# A minibinder against a DUF433 protein

The starting design was a helical minibinder of 89 residues, modelled against a DUF433 domain-containing protein from a Chloroflexota bacterium.

Target sequence: MPSGNQRPEFLTEHPHIIRLQGVHGGRPIVRGTGVSVQTIVALFKQNVSPEQIVEDYDGDLTFAQVYDALSYYYDHPGEIDQYLEENRAALEQGWQPPVSS

Starting binder: NFLESFEKILDEIYKFISSIKKPDPALKIFFEDAKSKYLKHEKNSNSDDDEYDLREAARHVIRYLTKKYGGEEGLKSLINLYIDFLNSR

Predicted structure:
Amino acid sequence: MPSGNQRPEFLTEHPHIIRLQGVHGGRPIVRGTGVSVQTIVALFKQNVSPEQIVEDYDGDLTFAQVYDALSYYYDHPGEIDQYLEENRAALEQGWQPPVSS
Amino acid sequence: NFLESFEKILDEIYKFISSIKKPDPALKIFFEDAKSKYLKHEKNSNSDDDEYDLREAARHVIRYLTKKYGGEEGLKSLINLYIDFLNSR
Repeated sequence: MPSGNQRPEFLTEHPHIIRLQGVHGGRPIVRGTGVSVQTIVALFKQNVSPEQIVEDYDGDLTFAQVYDALSYYYDHPGEIDQYLEENRAALEQGWQPPVSS
Repeated sequence: NFLESFEKILDEIYKFISSIKKPDPALKIFFEDAKSKYLKHEKNSNSDDDEYDLREAARHVIRYLTKKYGGEEGLKSLINLYIDFLNSR
């Protein structure tokens, strides 16, 4: 573990969603988990249901946390969509998939 | 160093995912999350902050693969590599 309990926490209007200094560049995460809001949103946009998201994280997330992350997204869609686009652009520049025949 | 070890894990995860005929959409998203965090860290010198994110991302991918593809032959090698990574520091 990093010395993480000394990191400045920045609260949001959503009780389960915070920002931590130095964690995922200060992007919104689910408090206590390190799971990014943008990752939950990416799953949801691929039609992974909240029930399946909870199952896929296998005990790391509650329904309340997942729904709060989605609620954060609908309050801040431009912010989260920008983060998703930044990640997509970085992957296209830095990832070289294996050659397929 | 830590980043080199993490990159090896990502490469092995990618090879495993490429062997799956119809991978779940979540798998791509979990892998891309881990890879994007790694790529962001290459641009920064502050490795301690990014190590937490990288460890958590790899843990999620490995747990997901184990749950969904636990019977696949290549997964055992990947899990052993991941365990070695956790023990190496």

The binder's first helix lay against the target loop around Trp95. Its second helix reached from target Thr39 and Leu43 to target Asn87 and Leu91. Its third helix met the target loop around His24 and an acidic stretch surrounding target Tyr57. All structures and outcomes described here were computed rather than measured.

## The second and third helices

The first round combined the binder replacements Ile29Trp, Lys37Thr and Tyr52Ala. Ile29 had rested on target Ala42, Leu43 and Gln46, Lys37 on target His24, and Tyr52 on target Val23. The variant's predicted affinity was far lower than that of the start, which remained the running best. It could not be placed reliably on the target, so its contacts offered no explanation.

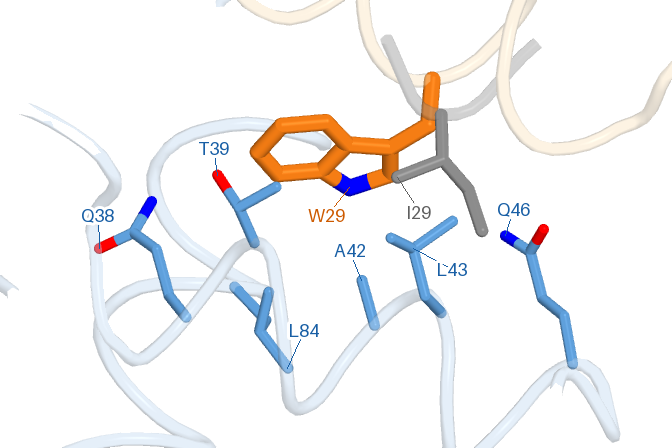
Ile29Trp near target Ala42, Leu43 and Gln46, with the old side chain gray, the new one orange and target residues blue. The close-ups each come from a single predicted structure, whose polar contacts are dashed; a bond that most other predictions lack is treated as absent in the text.

Next came Ala26Phe, Ile29Leu and Asp49Ser. Ala26 had grazed target Leu43 and Asp56, Ile29 had covered the patch around target Ala42, and Asp49 had met target Gly22. If these were adopted, the prediction ran, the running best would be the better binder by far, so they were dropped. No dependable binding arrangement emerged, leaving the cause open.

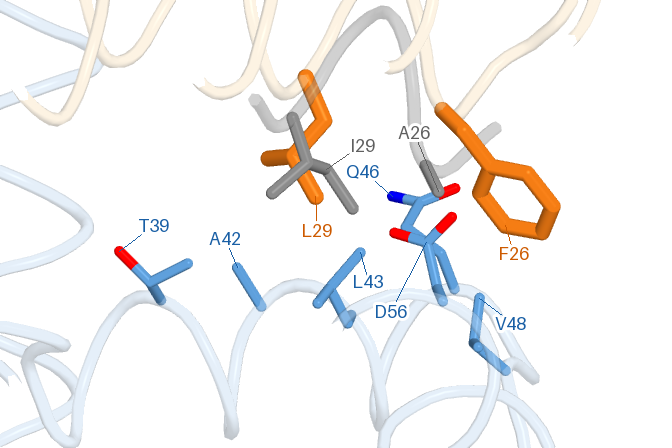
Ile29Leu and Ala26Phe beside target Ala42, Leu43, Gln46 and Asp56.

Glu32Trp, Arg59Lys and His60Ala followed. Glu32 had touched target Leu91, Arg59 had formed a salt bridge with target Asp60, and His60 had hydrogen-bonded to that aspartate while lying against target Val35 and Tyr57. Predicted binding went down sharply, and the set was discarded. With the binder's position uncertain, no single replacement could be blamed.

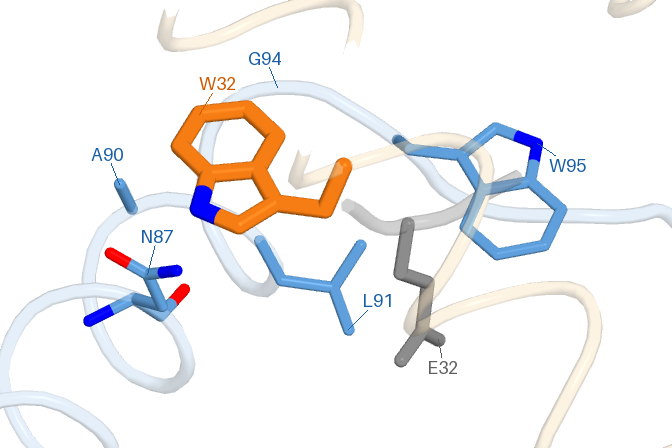
Glu32Trp with target Asn87, Leu91 and Trp95.

Glu32Arg was then paired with Asp53Gln. Glu32 had leaned on target Leu91, and Asp53 had hydrogen-bonded to the backbone of target His24. The pair made the design bind far worse in the prediction and was not kept. Again there was no trustworthy placement from which to read a reason.

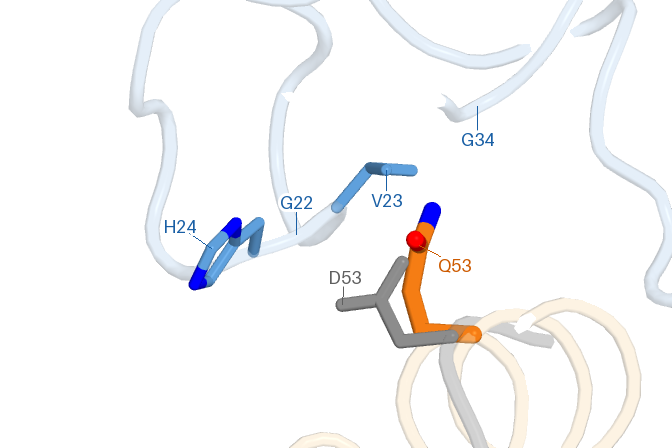
Asp53Gln, with the variant laid onto the earlier design's pose, near target Gly22, Val23 and His24.

## Around target Leu91 and Trp95

The next round made Tyr14Met and Ser36Val. Tyr14 had lain against target Trp95, Pro97 and Pro98, while Ser36 had touched target Leu91 and hydrogen-bonded to target Asn87. After these replacements, the binder was predicted to hold the target more tightly, and it became the running best. Val36 sat against target Asn87 and Leu91 without the hydrogen bond, and Met14 only brushed target Trp95. Valine may have suited the neighbouring leucine better than a polar serine did, although its effect was not isolated.

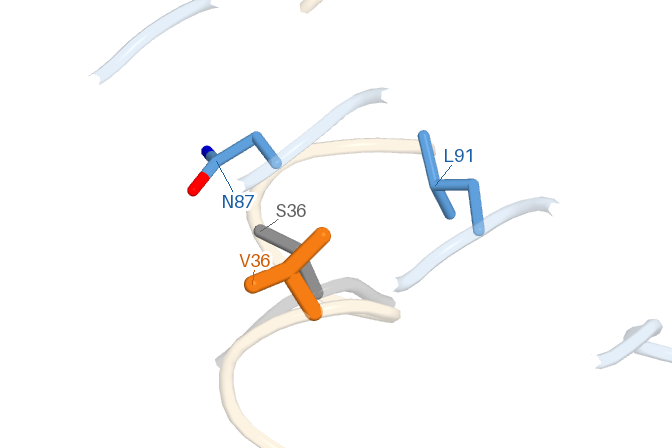
Ser36Val beside target Asn87 and Leu91.

## The acidic stretch and the target's His24 loop

Phe30Gln and Lys67Arg were tried together. Phe30 had contacted target Thr39, Leu43, Asp56 and Tyr57, and Lys67 had bonded to the backbone of target Glu55 and paired with target Asp58. Computed affinity was far lower than for the running best, which stood. Arg67 preserved the lysine's interactions, but Gln30 scarcely reached target Tyr57, making lost aromatic packing the likelier cause.

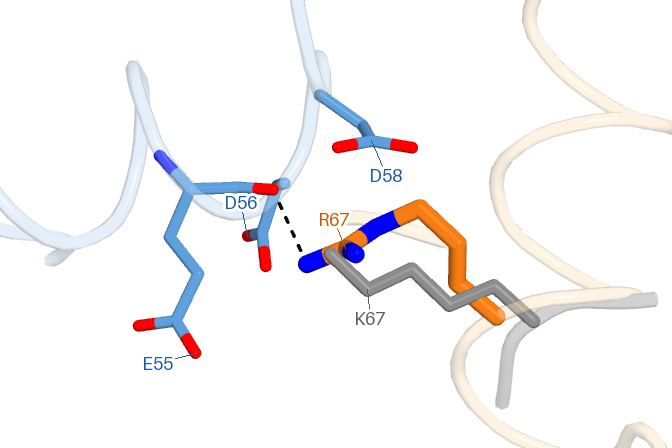
Lys67Arg with target Glu55, Asp56 and Asp58.

In the round with Lys43Thr and Asp50Ser, the lysine had lacked a lasting target contact and the aspartate had skimmed target Gly22. With these in place, the running best was expected to be roughly matched, and it was retained. Neither new residue engaged the target steadily, suggesting that both positions were peripheral.

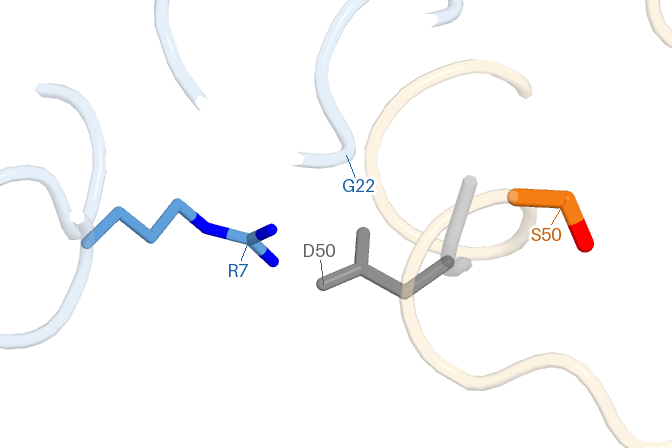
Asp50Ser near target Arg7 and Gly22.

Val36Glu, Tyr52Phe and Lys67Asn came next. Val36 had rested on target Asn87 and Leu91, Tyr52 on target Val23 and Gly34, and Lys67 had engaged target Glu55 and Asp58. Modelled binding fell steeply, and none was kept. Glu36 gained a hydrogen bond to target His24 and a salt bridge to target Arg27, Phe52 packed as before, and Asn67 made only a hydrogen bond to target Asp58. The new polar bonds may not have repaid the lysine's lost salt bridge or the cost of putting a charge beside leucine.

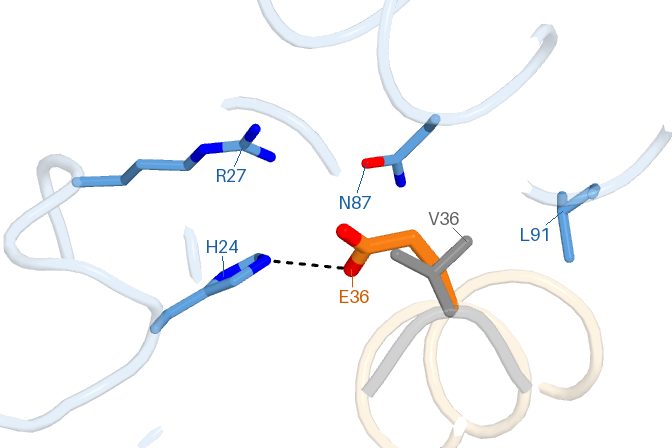
Val36Glu among target His24, Arg27, Asn87 and Leu91.

Leu10Ile and Asp33Ser altered a leucine lying on target Trp95 and an aspartate lightly touching target His24 and Thr39. They made the design a worse predicted binder and were set aside. Ile10 had no steady contact, while Ser33 still only grazed target Thr39. Isoleucine branches nearer the backbone than leucine, and that shape may have cost useful packing against the tryptophan.

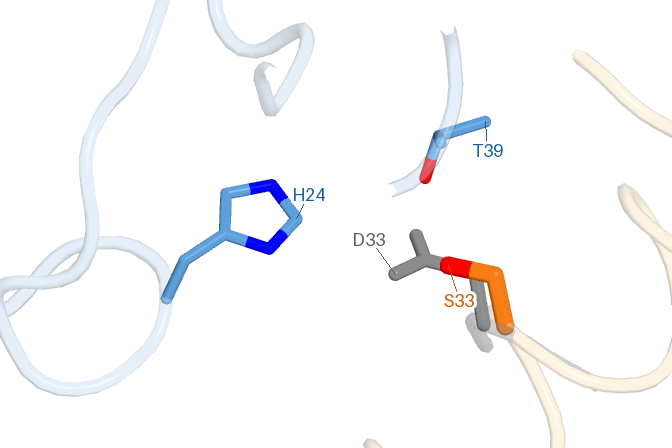
Asp33Ser beside target His24 and Thr39.

The following round brought Leu39Val, Arg59Trp and His60Tyr. Leu39 had just reached target Ala90, Arg59 had paired with target Asp60, and His60 had rested on target Tyr57. Afterwards the binder was expected to grip the target more tightly, and all three were carried forward. Val39 settled against target Gly94 and Trp95, Tyr60 covered target Val35 and Tyr57, and binder Lys40 gained a hydrogen bond to target Asn87. Trp59 hardly met the target, so added packing elsewhere plausibly outweighed the lost salt bridge, though the credit could not be divided.

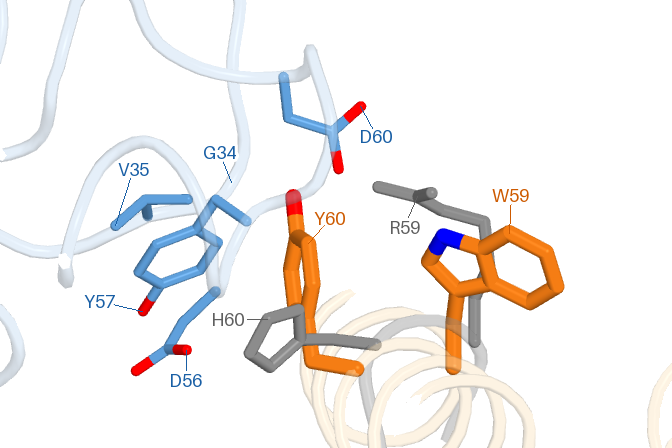
His60Tyr and Arg59Trp with target Val35, Tyr57 and Asp60.

## The surface around target Leu43 and Tyr57

Pro25His, Ala26Phe and Lys40Leu were then combined. Pro25 had contacted target Gln46, Ala26 had brushed target Leu43 and Asp56, and Lys40 had bonded to target Asn87 near the like-charged target Arg27. Predicted affinity was much lower, leaving the running best unchanged. His25 added target Val48, Phe26 pressed into a patch including target Leu43, Ile53 and Tyr57, and Leu40 lost steady contact. Binder Ile29 also left target Ala42, so the bulky ring may have disturbed its neighbours even as it made contacts of its own.

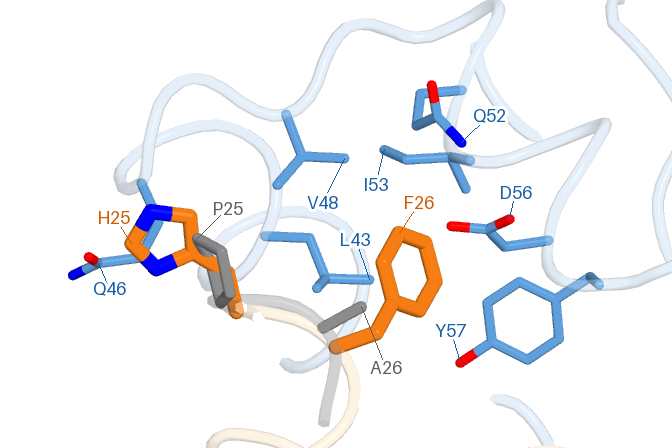
Ala26Phe and Pro25His near target Leu43, Gln46, Val48, Ile53 and Tyr57.

Another round tested Ile29Trp, Tyr52Val and Tyr60His. Ile29 had sat on target Ala42 and Leu43, Tyr52 on target Val23, and Tyr60 on target Val35 and Tyr57. Had these gone ahead, the running best would have been much the better binder by prediction, so it stayed. Trp29 traded target Leu43 for target Thr39 and Leu84, Val52 made only glancing contact, and His60 kept its packing and hydrogen-bonded to target Tyr57. Excess bulk at binder position 29 and too little at 52 were both plausible causes.

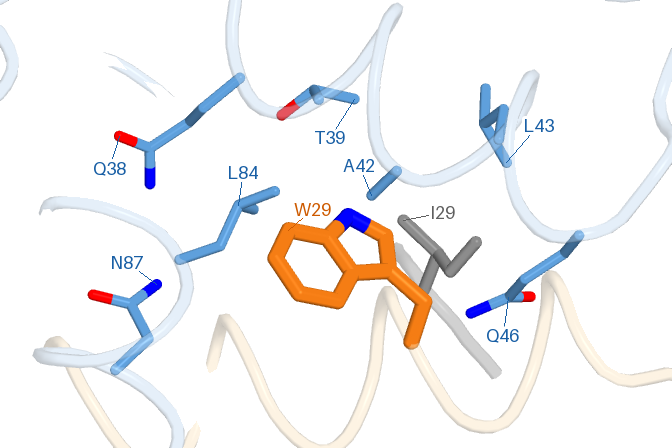
Ile29Trp among target Thr39, Ala42, Leu43 and Leu84.

Asp11Tyr came with Arg63Trp. Asp11 had touched target Pro98, while Arg63 had bonded to the backbone of target Tyr57 and formed a salt bridge with target Asp60. Predicted binding went down, and the pair was dropped. Tyr11 stayed on the proline, and Trp63 lay against target Asp56 and Asp58 without the arginine's polar bonds. Binder Lys67 lost its salt bridge too, suggesting that this acidic surface preferred positive charge to aromatic bulk at binder position 63.

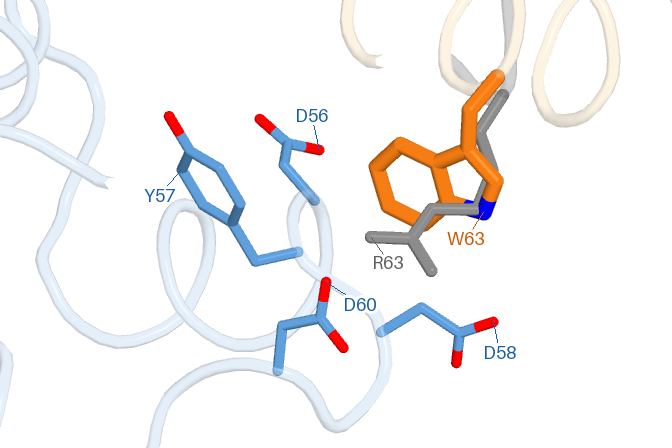
Arg63Trp beside target Asp56, Tyr57, Asp58 and Asp60.

Phe30Trp, Lys35Ala and Tyr38Phe followed. Phe30 had met target Thr39 and Tyr57, and both Lys35 and Tyr38 had leaned on target Trp95. Together they made the modelled binding far worse and were rejected. Trp30 hydrogen-bonded to target Tyr57 but left target Thr39. Phe38 stayed on target Trp95, whereas Ala35 no longer reached it. The larger ring may have fitted poorly, or the lysine's long carbon chain may have been missed.

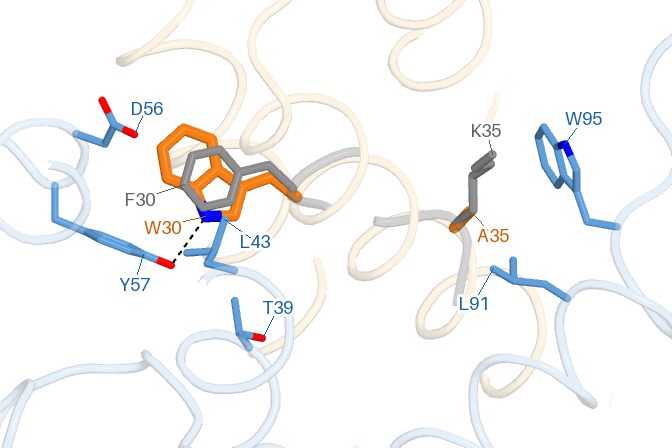
Phe30Trp and Lys35Ala with target Thr39, Tyr57, Leu91 and Trp95.

Next were Asp53Glu and Tyr60Leu. Asp53 had touched target Val23 and bonded to the backbone of target His24, and Tyr60 had spanned target Val35 and Tyr57. After the change, the binder was predicted to hold on far more loosely, so the running best remained. Glu53 lost the backbone bond, and Leu60 retained only target Tyr57. The loop probably suited aspartate's shorter reach, and leucine may have covered too little of the ring's former site.

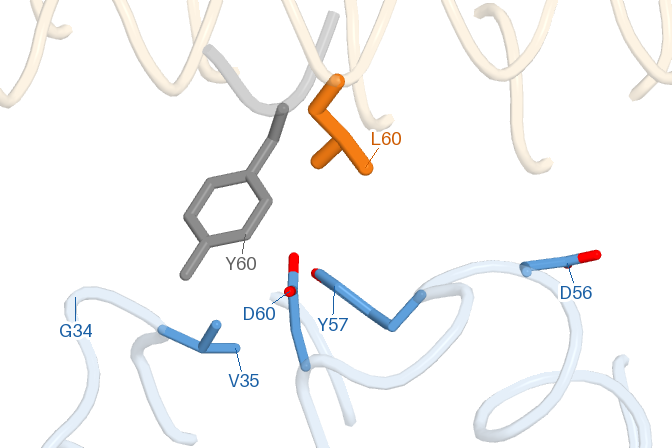
Tyr60Leu near target Val35, Tyr57 and Asp60.

Ala26Thr and Asp33Glu changed residues that had made only light contact, Ala26 with target Leu43 and Asp56, and Asp33 with target His24 and Thr39. This variant's predicted affinity was higher, and it became the running best. Thr26 nestled against target Leu43 and hydrogen-bonded to target Asp56, Glu33 hydrogen-bonded to target Thr39, and binder Tyr60 gained a bond to target Asp60. Slightly larger side chains apparently closed small gaps, though either replacement could have supplied the gain.

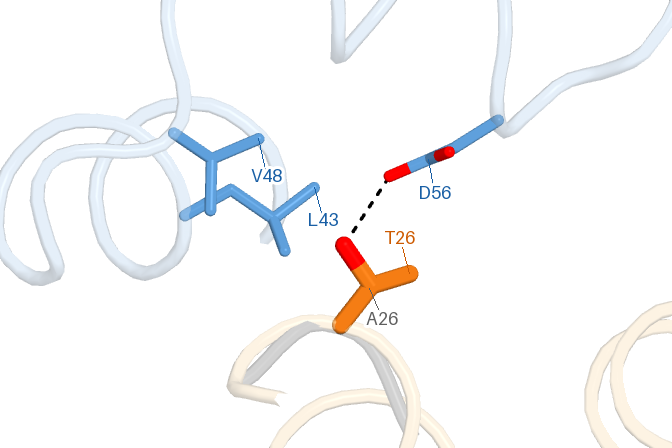
Ala26Thr beside target Leu43, Val48 and Asp56.

## The target's Trp95 loop and the flanks of the site

Leu10Met, Lys35Arg and Glu56Asp shared a round. Leu10 and Lys35 had rested on target Trp95, and Glu56 had skimmed target Met1 and Gly34. If they were adopted, the running best was expected to be the better binder, and so it was kept. Met10 and Arg35 both still met the tryptophan, Arg35 added target Leu91, and binder Asp56 grazed target Gly34. These contacts did not explain the decline, although binder Tyr52 and Asp53 lost some packing elsewhere.

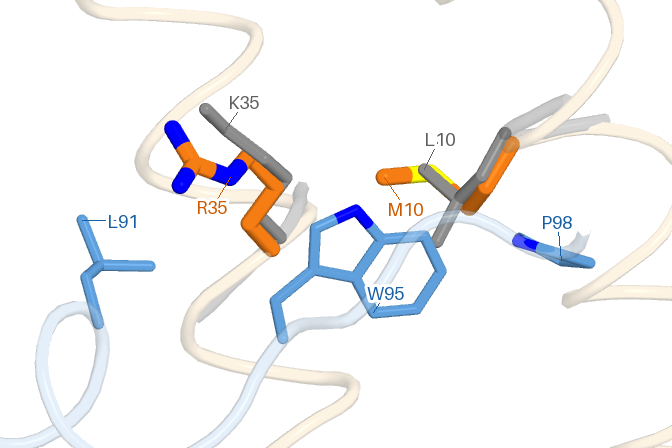
Lys35Arg and Leu10Met with target Leu91, Trp95 and Pro98.

Asp11Asn was paired with Ile29Val. Asp11 had brushed target Pro98 and Val99, and Ile29 had covered target Ala42, Leu43 and Gln46. Predicted binding stayed about level, and neither was carried forward. Asn11 met target Pro98 and bonded to the backbone of target Ser100, while Val29 kept target Ala42 and Leu43. The smaller branched residue seemed to preserve the essential packing, though gains and losses might also have cancelled.

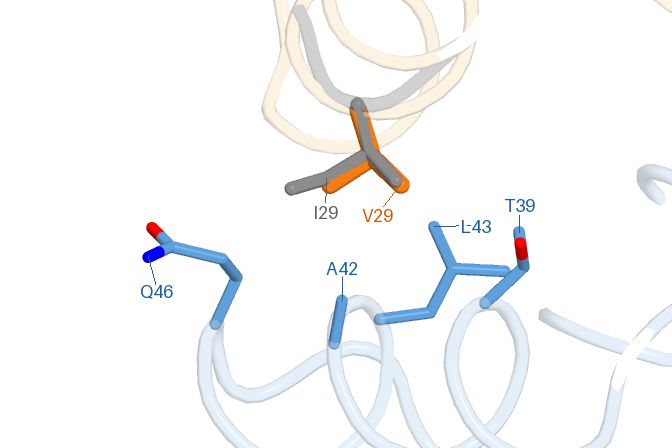
Ile29Val near target Ala42, Leu43 and Gln46.

Lys43Arg and Arg63Lys exchanged one basic residue for the other. Lys43 had no stable target partner, whereas Arg63 had engaged target Asp60 and the backbone of target Tyr57. Afterwards the binder was predicted to hold on about as tightly as the running best, which stayed. Arg43 still lacked steady contact, and Lys63 kept the salt bridge while bonding to the backbone of target Tyr57 and Asp58. Either positive side chain appeared to serve there.

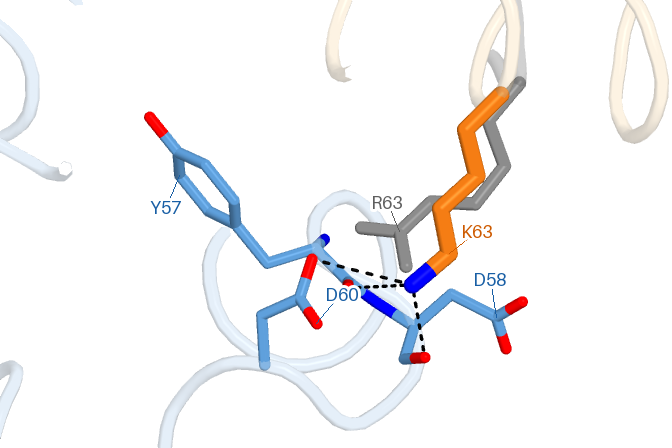
Arg63Lys beside target Tyr57, Asp58 and Asp60.

## The whole interface

The best design overall carried Tyr14Met, Ala26Thr, Asp33Glu, Ser36Val, Leu39Val, Arg59Trp and His60Tyr. It was predicted to bind far better than the start, and its interface was modelled with confidence.

Final binder: NFLESFEKILDEIMKFISSIKKPDPTLKIFFEEAKVKYVKHEKNSNSDDDEYDLREAAWYVIRYLTKKYGGEEGLKSLINLYIDFLNSR

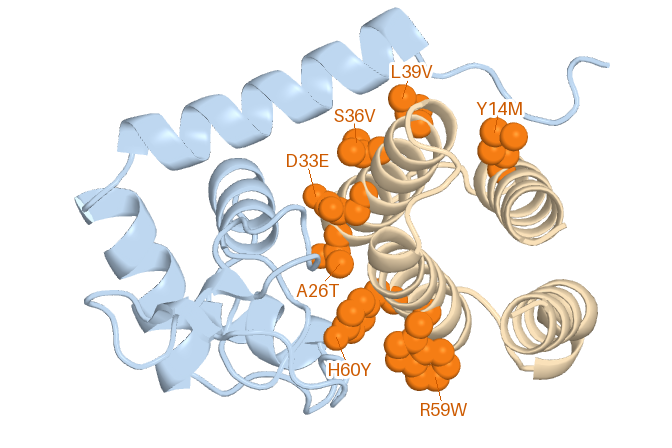
The final complex, with the target pale blue, the binder pale orange and side chains that differ from the start as orange spheres.

The predictions favored closely fitting side chains, although replacements always came in groups and each positional preference remained an inference. Around target Leu91 and Trp95, they favored valines at binder positions 36 and 39, supported by binder Leu10, Met14, Lys35 and Tyr38. Around target Thr39 and Leu43, they favored a small hydrogen-bonding residue at binder position 26, a branched aliphatic one at 29 and glutamate's reach at 33. Target Tyr57 was best served by the rings of binder Phe30 and Tyr60.

On the flanks, the predictions favored binder Tyr52 and Asp53 against the target's His24 loop, and positive charges at binder positions 63 and 67 facing the acidic stretch. They weighed against designs with large aromatics at binder positions 26, 29 or 63, glutamine or tryptophan at 30, or glutamate at 36, even where those side chains made new contacts.